User: The target is NapF, a ferredoxin-type protein from Gammaproteobacteria, and the sequence here may be only one domain of it. The binder is a 94-residue minibinder.

Target sequence: MFDRSRRNLLSRRRTPALPRMPWVVDEDTFVDSCTRCNKCVNACETQIIVKGDGGFPIIDFNRGECTFCTRCAEACPESLFRPTTEQPWGLKAQITPSCFAHNKIECRSCGDMCEVQAIRFKLQAGGVALPELDTDACNGCGACLSVCPASAISMTTKN
Starting binder sequence: NREEMREKAVEKLFEQKEIYEEMEKNGFRPSKRYAKKFYIALELIAKYFELEGRLDIKNMIEDYLEKAEKMKDNKESMELYIEAIKKIEEKLNQ

This is the structural model for those sequences.
């Protein structure tokens, strides 16, 4: 049950639990106008859009990647998506020290799935190459997340 | 430690298998991309973590290969990864 106070609305605006779909408008507008109809969920060709808190759709990158097909935006009957000619989002991958390569197990799984080749591997002392993300090249598709055996990758808007 | 990393990798493998099965029930089609993801996970585990005697992983591979052999759409595009997965299965039987 929603509390209509300004404090509760502002608090919800700041921290969605998981990302919204690409091209989605600002969080406050999205929560105010989304009817939770699930048309975007059913339209997603990779089935990565799921019901989140309050029944609002979120992206679950453990299920796979965004292909930027625009089907979620096209399916929405509300004015909740920016033009799909714009940048889809500011999401970037972030690789944490839990990565197997940081623990001396050679692993290239994230790079093998990265179609934009934003992940390069630098040789380090001890002979195990470490993954390095080129944030400018990363499009935020999330393909690297589900293949990481250490679950060491998250998607964030940070540089 | 190495054993902890092995258990993480195996847990992730089974989690991904369960997600994929749920997606298939909802109309997700087998793809070259999923075959690649499954192969990459298996190859890393087999190469670095010595999975002799893991009957649960052998059964998972058998289930996947049985499904893949019965499907005709995208079979040619998946063939490379299916054959590589079969080689991993053969090594686990030895």
């Amino acid at each position: 049950m929603f509390d209509r106070s300004r404090r509760n609305l502002l608090s919800r605006r700041r921290t969605p639990a998981l990302p919204r779909m690409p091209w989605v408008v600002d969080e406050d507008t999205f929560v105010d106008s989304c009817t939770r109809c699930n048309k975007c969920v059913n339209a997603c060709e990779t089935q990565i859009i799921v019901k989140g808190d309050g029944g609002f759709p979120i992206i679950d990158f453990n299920r796979g990647e965004c292909t930027f097909c625009t089907r979620c935006a096209e399916a929405c009957p509300e004015s909740l998506f920016r033009p799909t000619t714009e940048q889809p989002w500011g999401l970037k991958a972030q690789i944490t020290p839990s990565c197997f390569a940081h623990n001396k197990i050679e692993c290239r799984s994230c790079g093998d799935m990265c179609e934009v080749q934003a992940i390069r591997f630098k040789l380090q002392a001890g002979g195990v190459a470490l993954p390095e993300l080129d944030t400018d090249a990363c499009n935020g598709c999330g393909a690297c997340l589900s293949v990481c055996p250490a679950s060491a990758i998250s998607m964030t808007t940070k540089n | 430690n190495r054993e902890e990393m092995r258990e993480k990798a195996v847990e992730k493998l089974f989690e991904q298998k369960e997600i994929y099965e749920e997606m298939e029930k909802n109309g997700f089609r087998p793809s070259k991309r999923y075959a690649k993801k499954f192969y990459i996970a298996l190859e890393l585990i087999a190469k670095y973590f010595e999975l002799e005697g893991r009957l649960d992983i052998k059964n998972m591979i058998e289930d996947y290969l049985e499904k893949a052999e019965k499907m005709k759409d995208n079979k040619e595009s998946m063939e490379l990864y299916i054959e590589a997965i079969k080689k991993i299965e053969e090594k686990l039987n030895q």

What does the binding site look like, and how does the starting design sit on it?

Reply: The target's site mixes three kinds of surface. Phe100, Ile105, Met113, Val147 and Pro149 offer nonpolar area; Glu65, Asp112 and Glu115 are acidic; Arg63 is basic, close to the polar Thr46, Gln47 and Asn62. The binder covers it with its first two helices and the loop between them. All of this is a structure prediction model's opinion of the interface, outcomes included; nothing is a lab measurement. The starting design is the first baseline.

User: Take Gln16Arg/Glu22Asp, both on the first helix. What happens?

Reply: In the baseline, Gln16 hydrogen-bonds to the backbone of target Asn62 and packs against Ser146, while Glu22 forms a salt bridge with Arg63. The variant comes out level in the prediction, so the baseline stays. Arg16 now hydrogen-bonds to the backbone of Ser146, and Asp22 keeps the salt bridge, probably because it is still acidic.

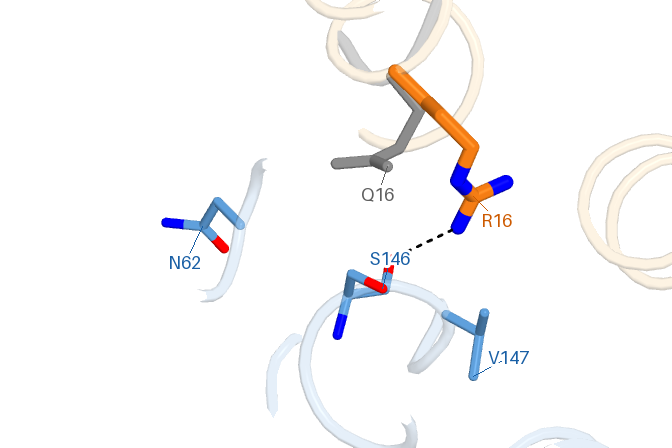
Gln16Arg in close-up, with the old side chain gray, the new one orange, and target residues Asn62, Ser146 and Val147 blue. The close-ups each come from a single predicted structure, whose polar contacts are dashed; the discussion ignores those that don't recur across predictions.

User: And Met23Leu, near the end of the first helix?

Reply: Met23 packs on Gln47 and Arg63 of the target, and its backbone hydrogen-bonds to Gln47. The substitution makes no real difference to predicted binding, and the baseline is kept. Leu23 still packs on Gln47 but loses the other contacts. One nonpolar side chain replaces another, which may be why little changes.

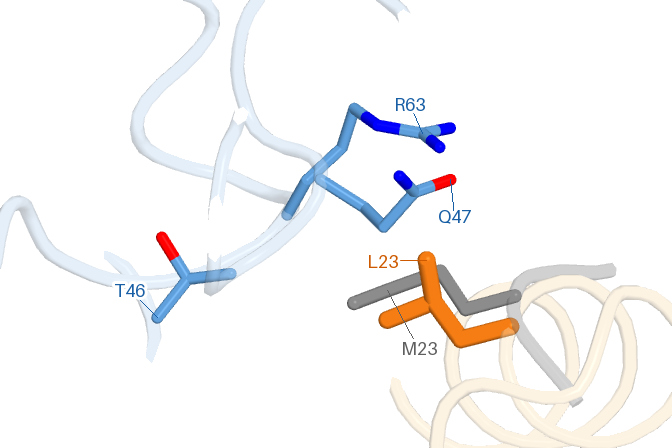
Met23Leu beside target residues Thr46, Gln47 and Arg63.

User: What about Met5Leu/Lys36Arg, one substitution on each helix?

Reply: Met5 packs on Phe100, Asn103 and Ile105. Lys36 hydrogen-bonds to the backbone of Asp112 and packs on Asp112 and Met113. This variant, too, is predicted to bind about as well as the baseline, which remains in place. Leu5 touches the same three residues, and Arg36 keeps the hydrogen bond and the Met113 contact. Both swaps preserve character, nonpolar for nonpolar and positive for positive, so a small effect seems reasonable.

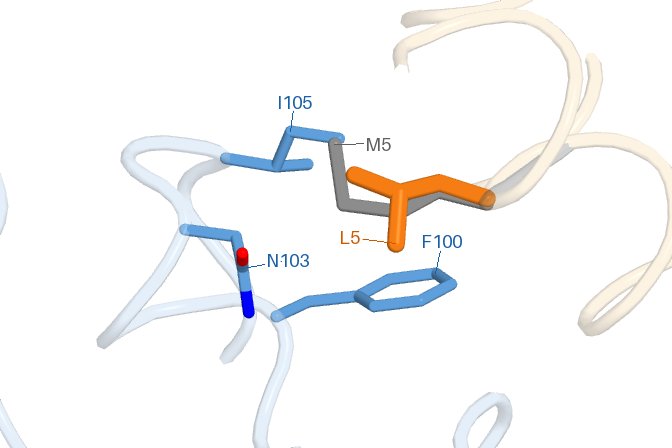
Met5Leu against target residues Phe100, Asn103 and Ile105.

User: Now Phe28Trp/Lys37Arg, in the loop and on the second helix.

Reply: Phe28 packs on Thr46; Lys37 packs on Met113 and Val147 and hydrogen-bonds to Ser146. Neither ahead nor behind, the variant leaves the baseline unchanged. Trp28 shifts to Gln47, while Arg37 keeps its packing and trades the hydrogen bond for a salt bridge with Glu65. That new charge pair may offset contacts lost nearby, including Arg33's packing on Glu65.

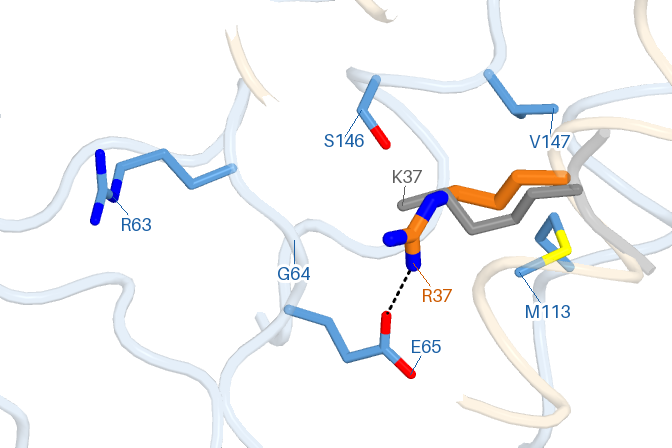
Lys37Arg near target residues Arg63, Gly64, Glu65, Met113, Ser146 and Val147.

User: Suppose the second helix takes Arg33Met.

Reply: Arg33 is busy: it forms salt bridges with Glu65 and Glu115, hydrogen-bonds to the backbone of Met113, and packs on all three. Even so, the variant comes out level, and the baseline stands. Met33 only grazes Glu65. Gln16 gains a hydrogen bond to Asn62, but the contacts don't clearly explain why losing two charge pairs costs so little.

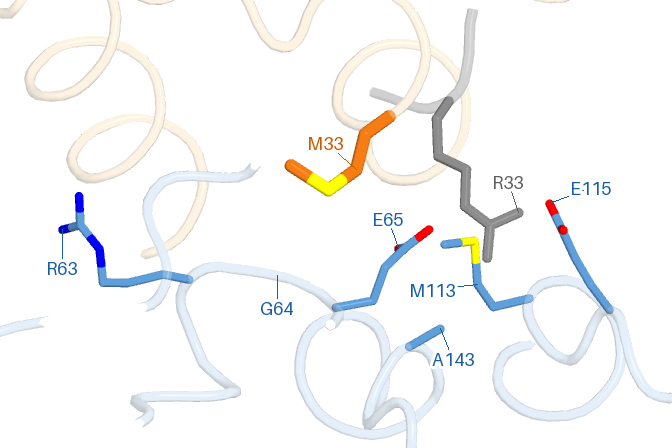
Arg33Met near target residues Arg63, Gly64, Glu65, Met113, Glu115 and Ala143.

User: Back to position 5, with Met5Ile alone?

Reply: Met5 packs on Phe100, Asn103 and Ile105, as before. Predicted binding is about the same, so the baseline carries on. Ile5 packs on the same trio. It is nonpolar like methionine, which probably explains the similar result, although Phe49 loses its packing on Phe100 and Ile105.

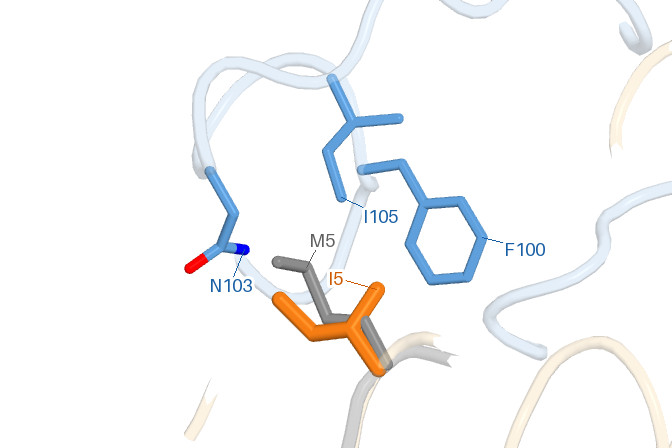
Met5Ile against target residues Phe100, Asn103 and Ile105.

User: How does Glu15Gln fare on the first helix?

Reply: Glu15 makes only a marginal contact with Asn62. The variant ties with the baseline, which is retained. Gln15 has no lasting contact with the target. There was little here to lose, which likely accounts for the result.

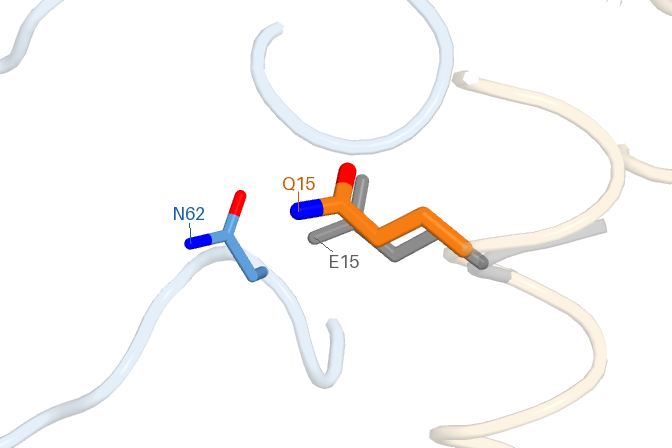
Glu15Gln beside target residue Asn62.

User: Ala9Tyr/Met23Asn, both on the first helix?

Reply: Ala9 is a small residue packed on Phe100; Met23 packs on Gln47 and Arg63, with a backbone hydrogen bond to Gln47. This variant is predicted to bind worse, and the baseline stays. Tyr9 packs on Phe100, Cys107 and Pro149, and Asn23 hydrogen-bonds to Arg63. Yet Lys12 loses its hydrogen bonds to Ser151 and to the backbones of Leu145 and Cys148. Tyrosine's bulk may be disturbing that neighborhood, but the pair leaves the blame unassigned.

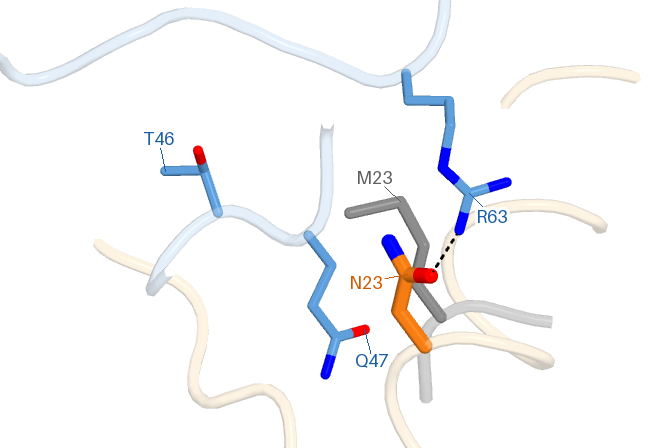
Met23Asn beside target residues Thr46, Gln47 and Arg63.

User: Would Arg33Ile differ from the methionine version?

Reply: The same Arg33 contacts are at stake: salt bridges to Glu65 and Glu115, and the hydrogen bond to the Met113 backbone. Again the prediction shows no meaningful change, and the baseline holds. Ile33 packs only on Glu65. Lys37 now pairs with Glu65, which may cover part of the loss, though Arg33Met came out level without that help.

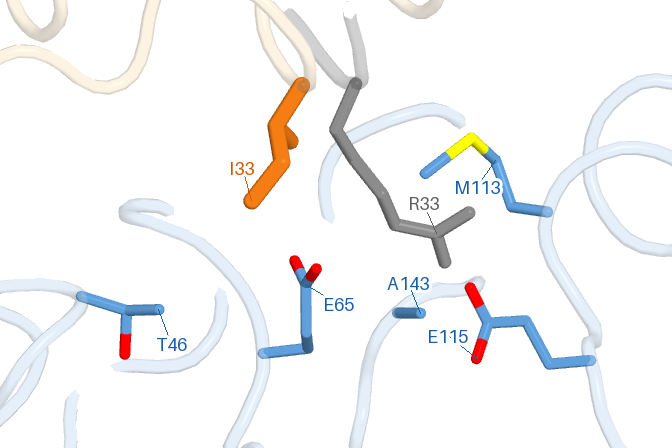
Arg33Ile near target residues Thr46, Glu65, Met113, Glu115 and Ala143.

User: And Glu15Ala?

Reply: Glu15, again, just brushes Asn62. The variant matches the baseline, which is not replaced. Ala15 makes no steady contact with the target. As with glutamine, the likely reason is that this side chain contributes little to begin with.

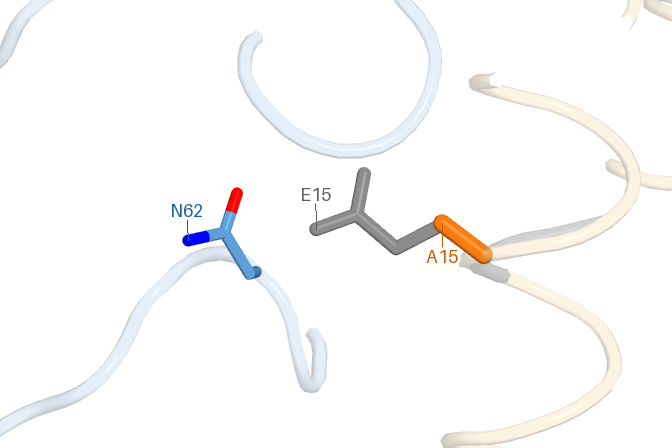
Glu15Ala beside target residue Asn62.

User: Try Arg2Ile/Lys37Met, one on each helix.

Reply: Arg2 barely reaches Ile105, while Lys37 packs on Met113 and Val147 and hydrogen-bonds to Ser146. The variant is predicted to bind far worse, so the baseline stays. Ile2 packs on Ile105, and Met37 packs on Ser146 and Val147. Those contacts look reasonable and don't explain so large a drop, nor can the two substitutions be separated.

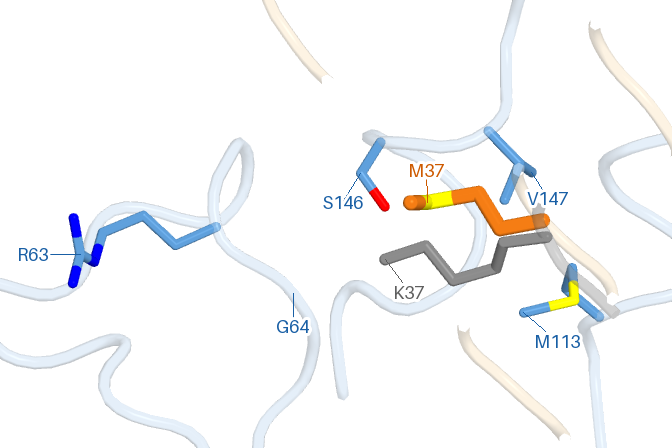
Lys37Met near target residues Arg63, Gly64, Met113, Ser146 and Val147.

User: What does Met23Arg do?

Reply: Met23 packs on Gln47 and Arg63 and has its backbone hydrogen bond to Gln47. The variant comes out even with the baseline, which is kept. Arg23 hydrogen-bonds to the backbones of Thr46 and Arg63 and still packs on Gln47, but it places a second positive charge near Arg63. The new hydrogen bonds and that repulsion may roughly cancel.

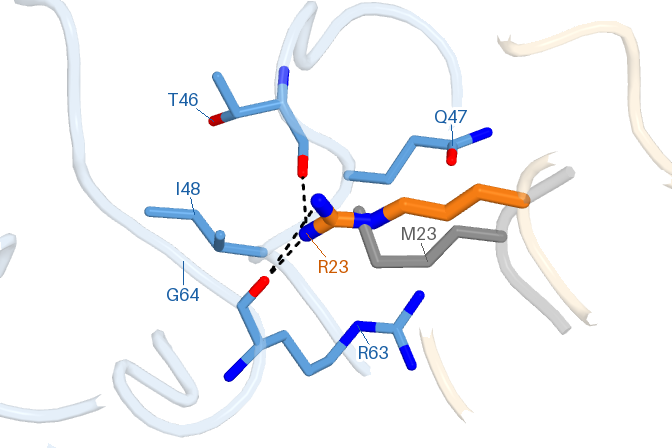
Met23Arg near target residues Thr46, Gln47, Ile48, Arg63 and Gly64.

User: Now Ala9Lys/Glu15Met on the first helix.

Reply: Ala9 packs on Phe100, and Glu15 touches Asn62 only lightly. This one falls far behind in the prediction, and the baseline stays. The model cannot place the variant on the target with any confidence, so there are no new contacts to interpret. Lysine's charge beside aromatic Phe100 is a plausible culprit, but Glu15Met has not been tested separately.

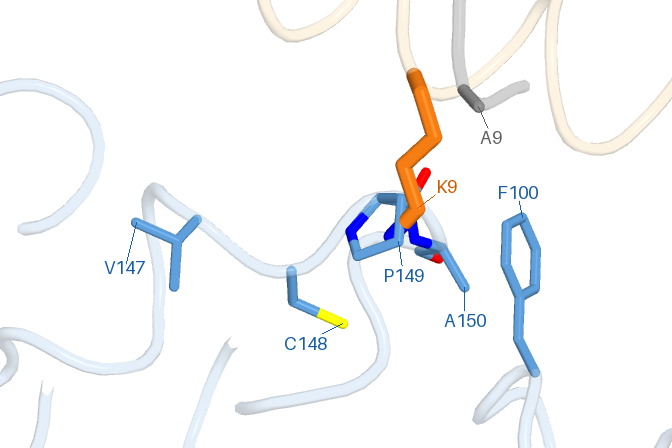
Ala9Lys laid onto the earlier design's pose, near target residues Phe100, Val147, Cys148, Pro149 and Ala150.

User: Tyr34Arg, on the second helix?

Reply: Tyr34 has no steady contact with the target. The variant is predicted to bind better and becomes the new baseline. Arg34 hydrogen-bonds to the backbone of Arg63. A long, polar side chain gaining a contact where tyrosine had none is the likely reason, though several contacts elsewhere shift too.

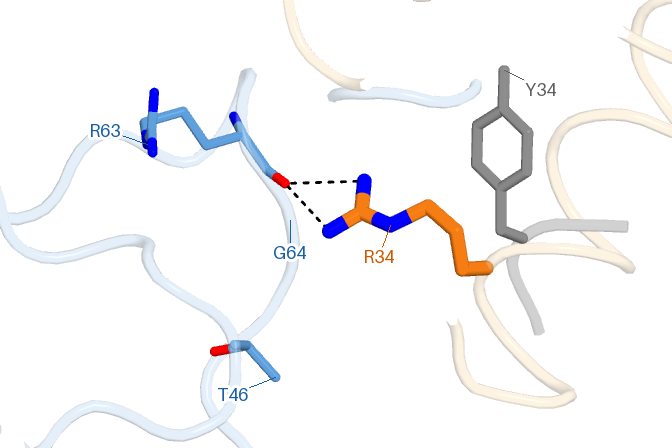
Tyr34Arg beside target residues Thr46, Arg63 and Gly64.

User: On that baseline, what about Lys8Phe/Arg33Ala?

Reply: Lys8 lightly touches Phe100 and Pro149. Arg33 has its salt bridges to Glu65 and Glu115 and its hydrogen bond to the Met113 backbone. The variant lands level, leaving the Tyr34Arg baseline in place. Phe8 remains peripheral, and Ala33 just skims Glu65 and Met113. Gln16 and Glu15 both gain hydrogen bonds to Asn62, which may compensate in part.

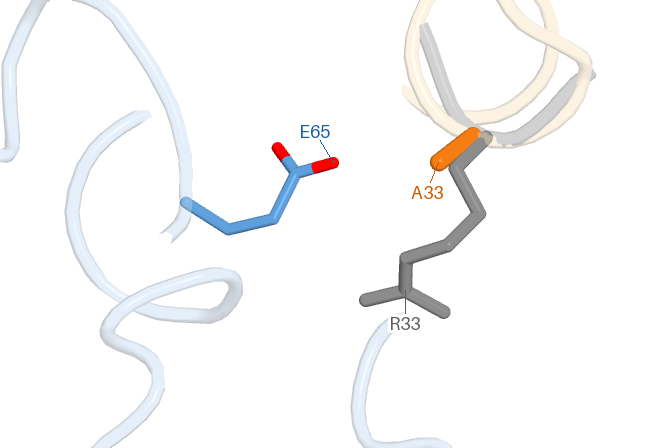
Arg33Ala beside target residue Glu65, with the old binder laid onto the new pose.

User: And Phe28Ile/Arg33Lys?

Reply: Phe28 packs on Thr46 and Gln47; Arg33 has the contacts just described. Predicted binding is essentially unchanged, and so is the baseline. Ile28 packs on Gln47 alone. Lys33 keeps the salt bridge with Glu115 and packs on Glu65 and Met113, as its retained positive charge would suggest.

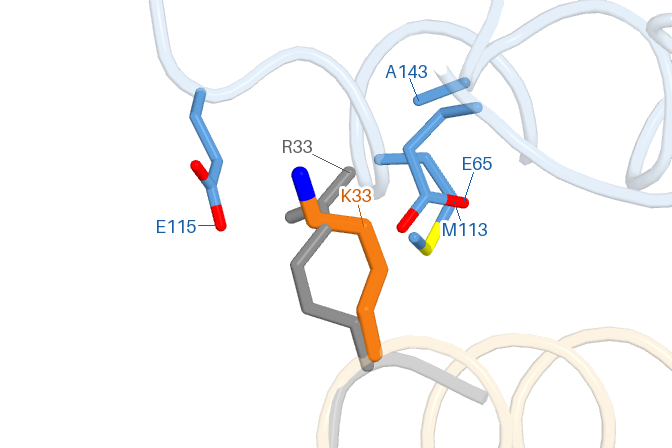
Arg33Lys near target residues Glu65, Met113, Glu115 and Ala143.

User: Consider Met5Tyr/Lys37Met.

Reply: Met5 packs on Phe100, Asn103 and Ile105. In this baseline Lys37 forms a salt bridge with Glu65, hydrogen-bonds to Ser146, and packs on Met113 and Val147. The variant comes out ahead and becomes the new baseline. Tyr5 keeps all its packing and adds a hydrogen bond to Asn103; Met37 packs on Met113, Ser146 and Val147; Arg34 now pairs with Glu65. Tyrosine's mix of aromatic ring and polar group probably suits its spot, but the gain belongs to the pair.

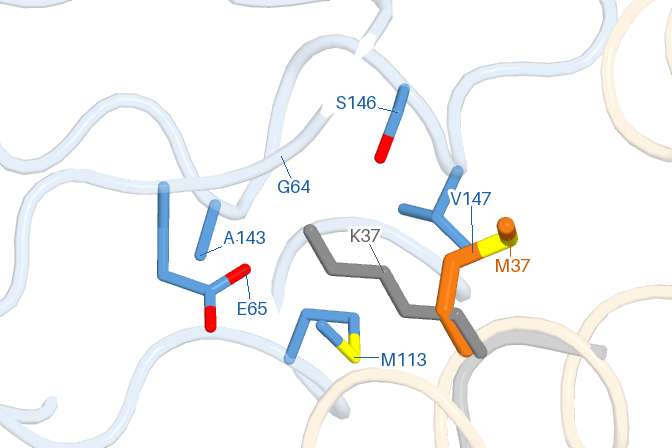
Lys37Met near target residues Gly64, Glu65, Met113, Ala143, Ser146 and Val147.

User: What if Arg34Tyr/Leu65Ile is applied to that?

Reply: Arg34 forms a salt bridge with Glu65 and hydrogen-bonds to Ser146. Leu65, on the third helix, doesn't touch the target. The variant is predicted to bind far worse, and the baseline stays. Tyr34 has no steady contact, and Ile65 has none either. Losing arginine's charge opposite Glu65 is the likelier cause, though Leu65Ile could matter through the binder's own packing.

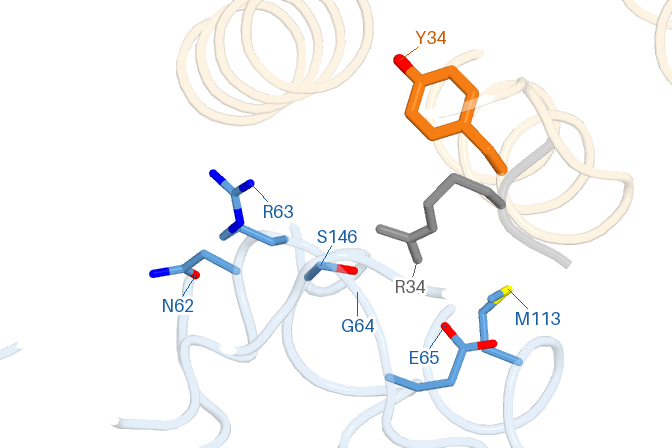
Arg34Tyr near target residues Asn62, Arg63, Gly64, Glu65, Met113 and Ser146.

User: So which design is the overall best?

Reply: It is the Met5Tyr/Lys37Met variant, which also carries Tyr34Arg. It is predicted to bind far better than the starting design.

Final binder sequence: NREEYREKAVEKLFEQKEIYEEMEKNGFRPSKRRAKMFYIALELIAKYFELEGRLDIKNMIEDYLEKAEKMKDNKESMELYIEAIKKIEEKLNQ

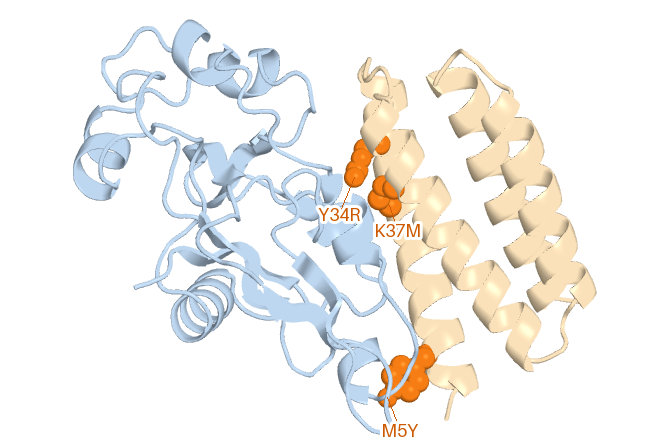
The whole final complex, with the target pale blue, the binder pale orange, and the side chains that differ from the start as orange spheres.

User: What does this target want from a binder?

Reply: The predictions favor arginine at position 34, facing Glu65 and Ser146. It is the clearest lesson: Tyr34Arg helps on its own, and the variant that reverses it does far worse, albeit alongside Leu65Ile.

Position 5 wants a side chain that packs on Phe100, Asn103 and Ile105. Leucine (tested with Lys36Arg) and isoleucine only match methionine; tyrosine adds a hydrogen bond and appears in the best design, but always with Lys37Met. Position 37 stays open: methionine falls far behind alongside Arg2Ile and comes out ahead alongside Met5Tyr, so its own effect is unknown.

Position 9 is best left as small alanine beside Phe100. Both variants that enlarge it, with tyrosine or lysine, do worse, though each carries a second substitution.

Other positions look tolerant. Arg33 makes prominent charge contacts, yet no replacement tried there shifts the prediction, so a busy contact list doesn't prove a residue is essential. Met23 accepts leucine or arginine, and Glu15 accepts glutamine or alanine. Lys12, never changed here, hydrogen-bonds to the Leu145 and Cys148 backbones and to Ser151 in the best design, so it seems sensible to keep, as does an acid at position 22 to pair with Arg63.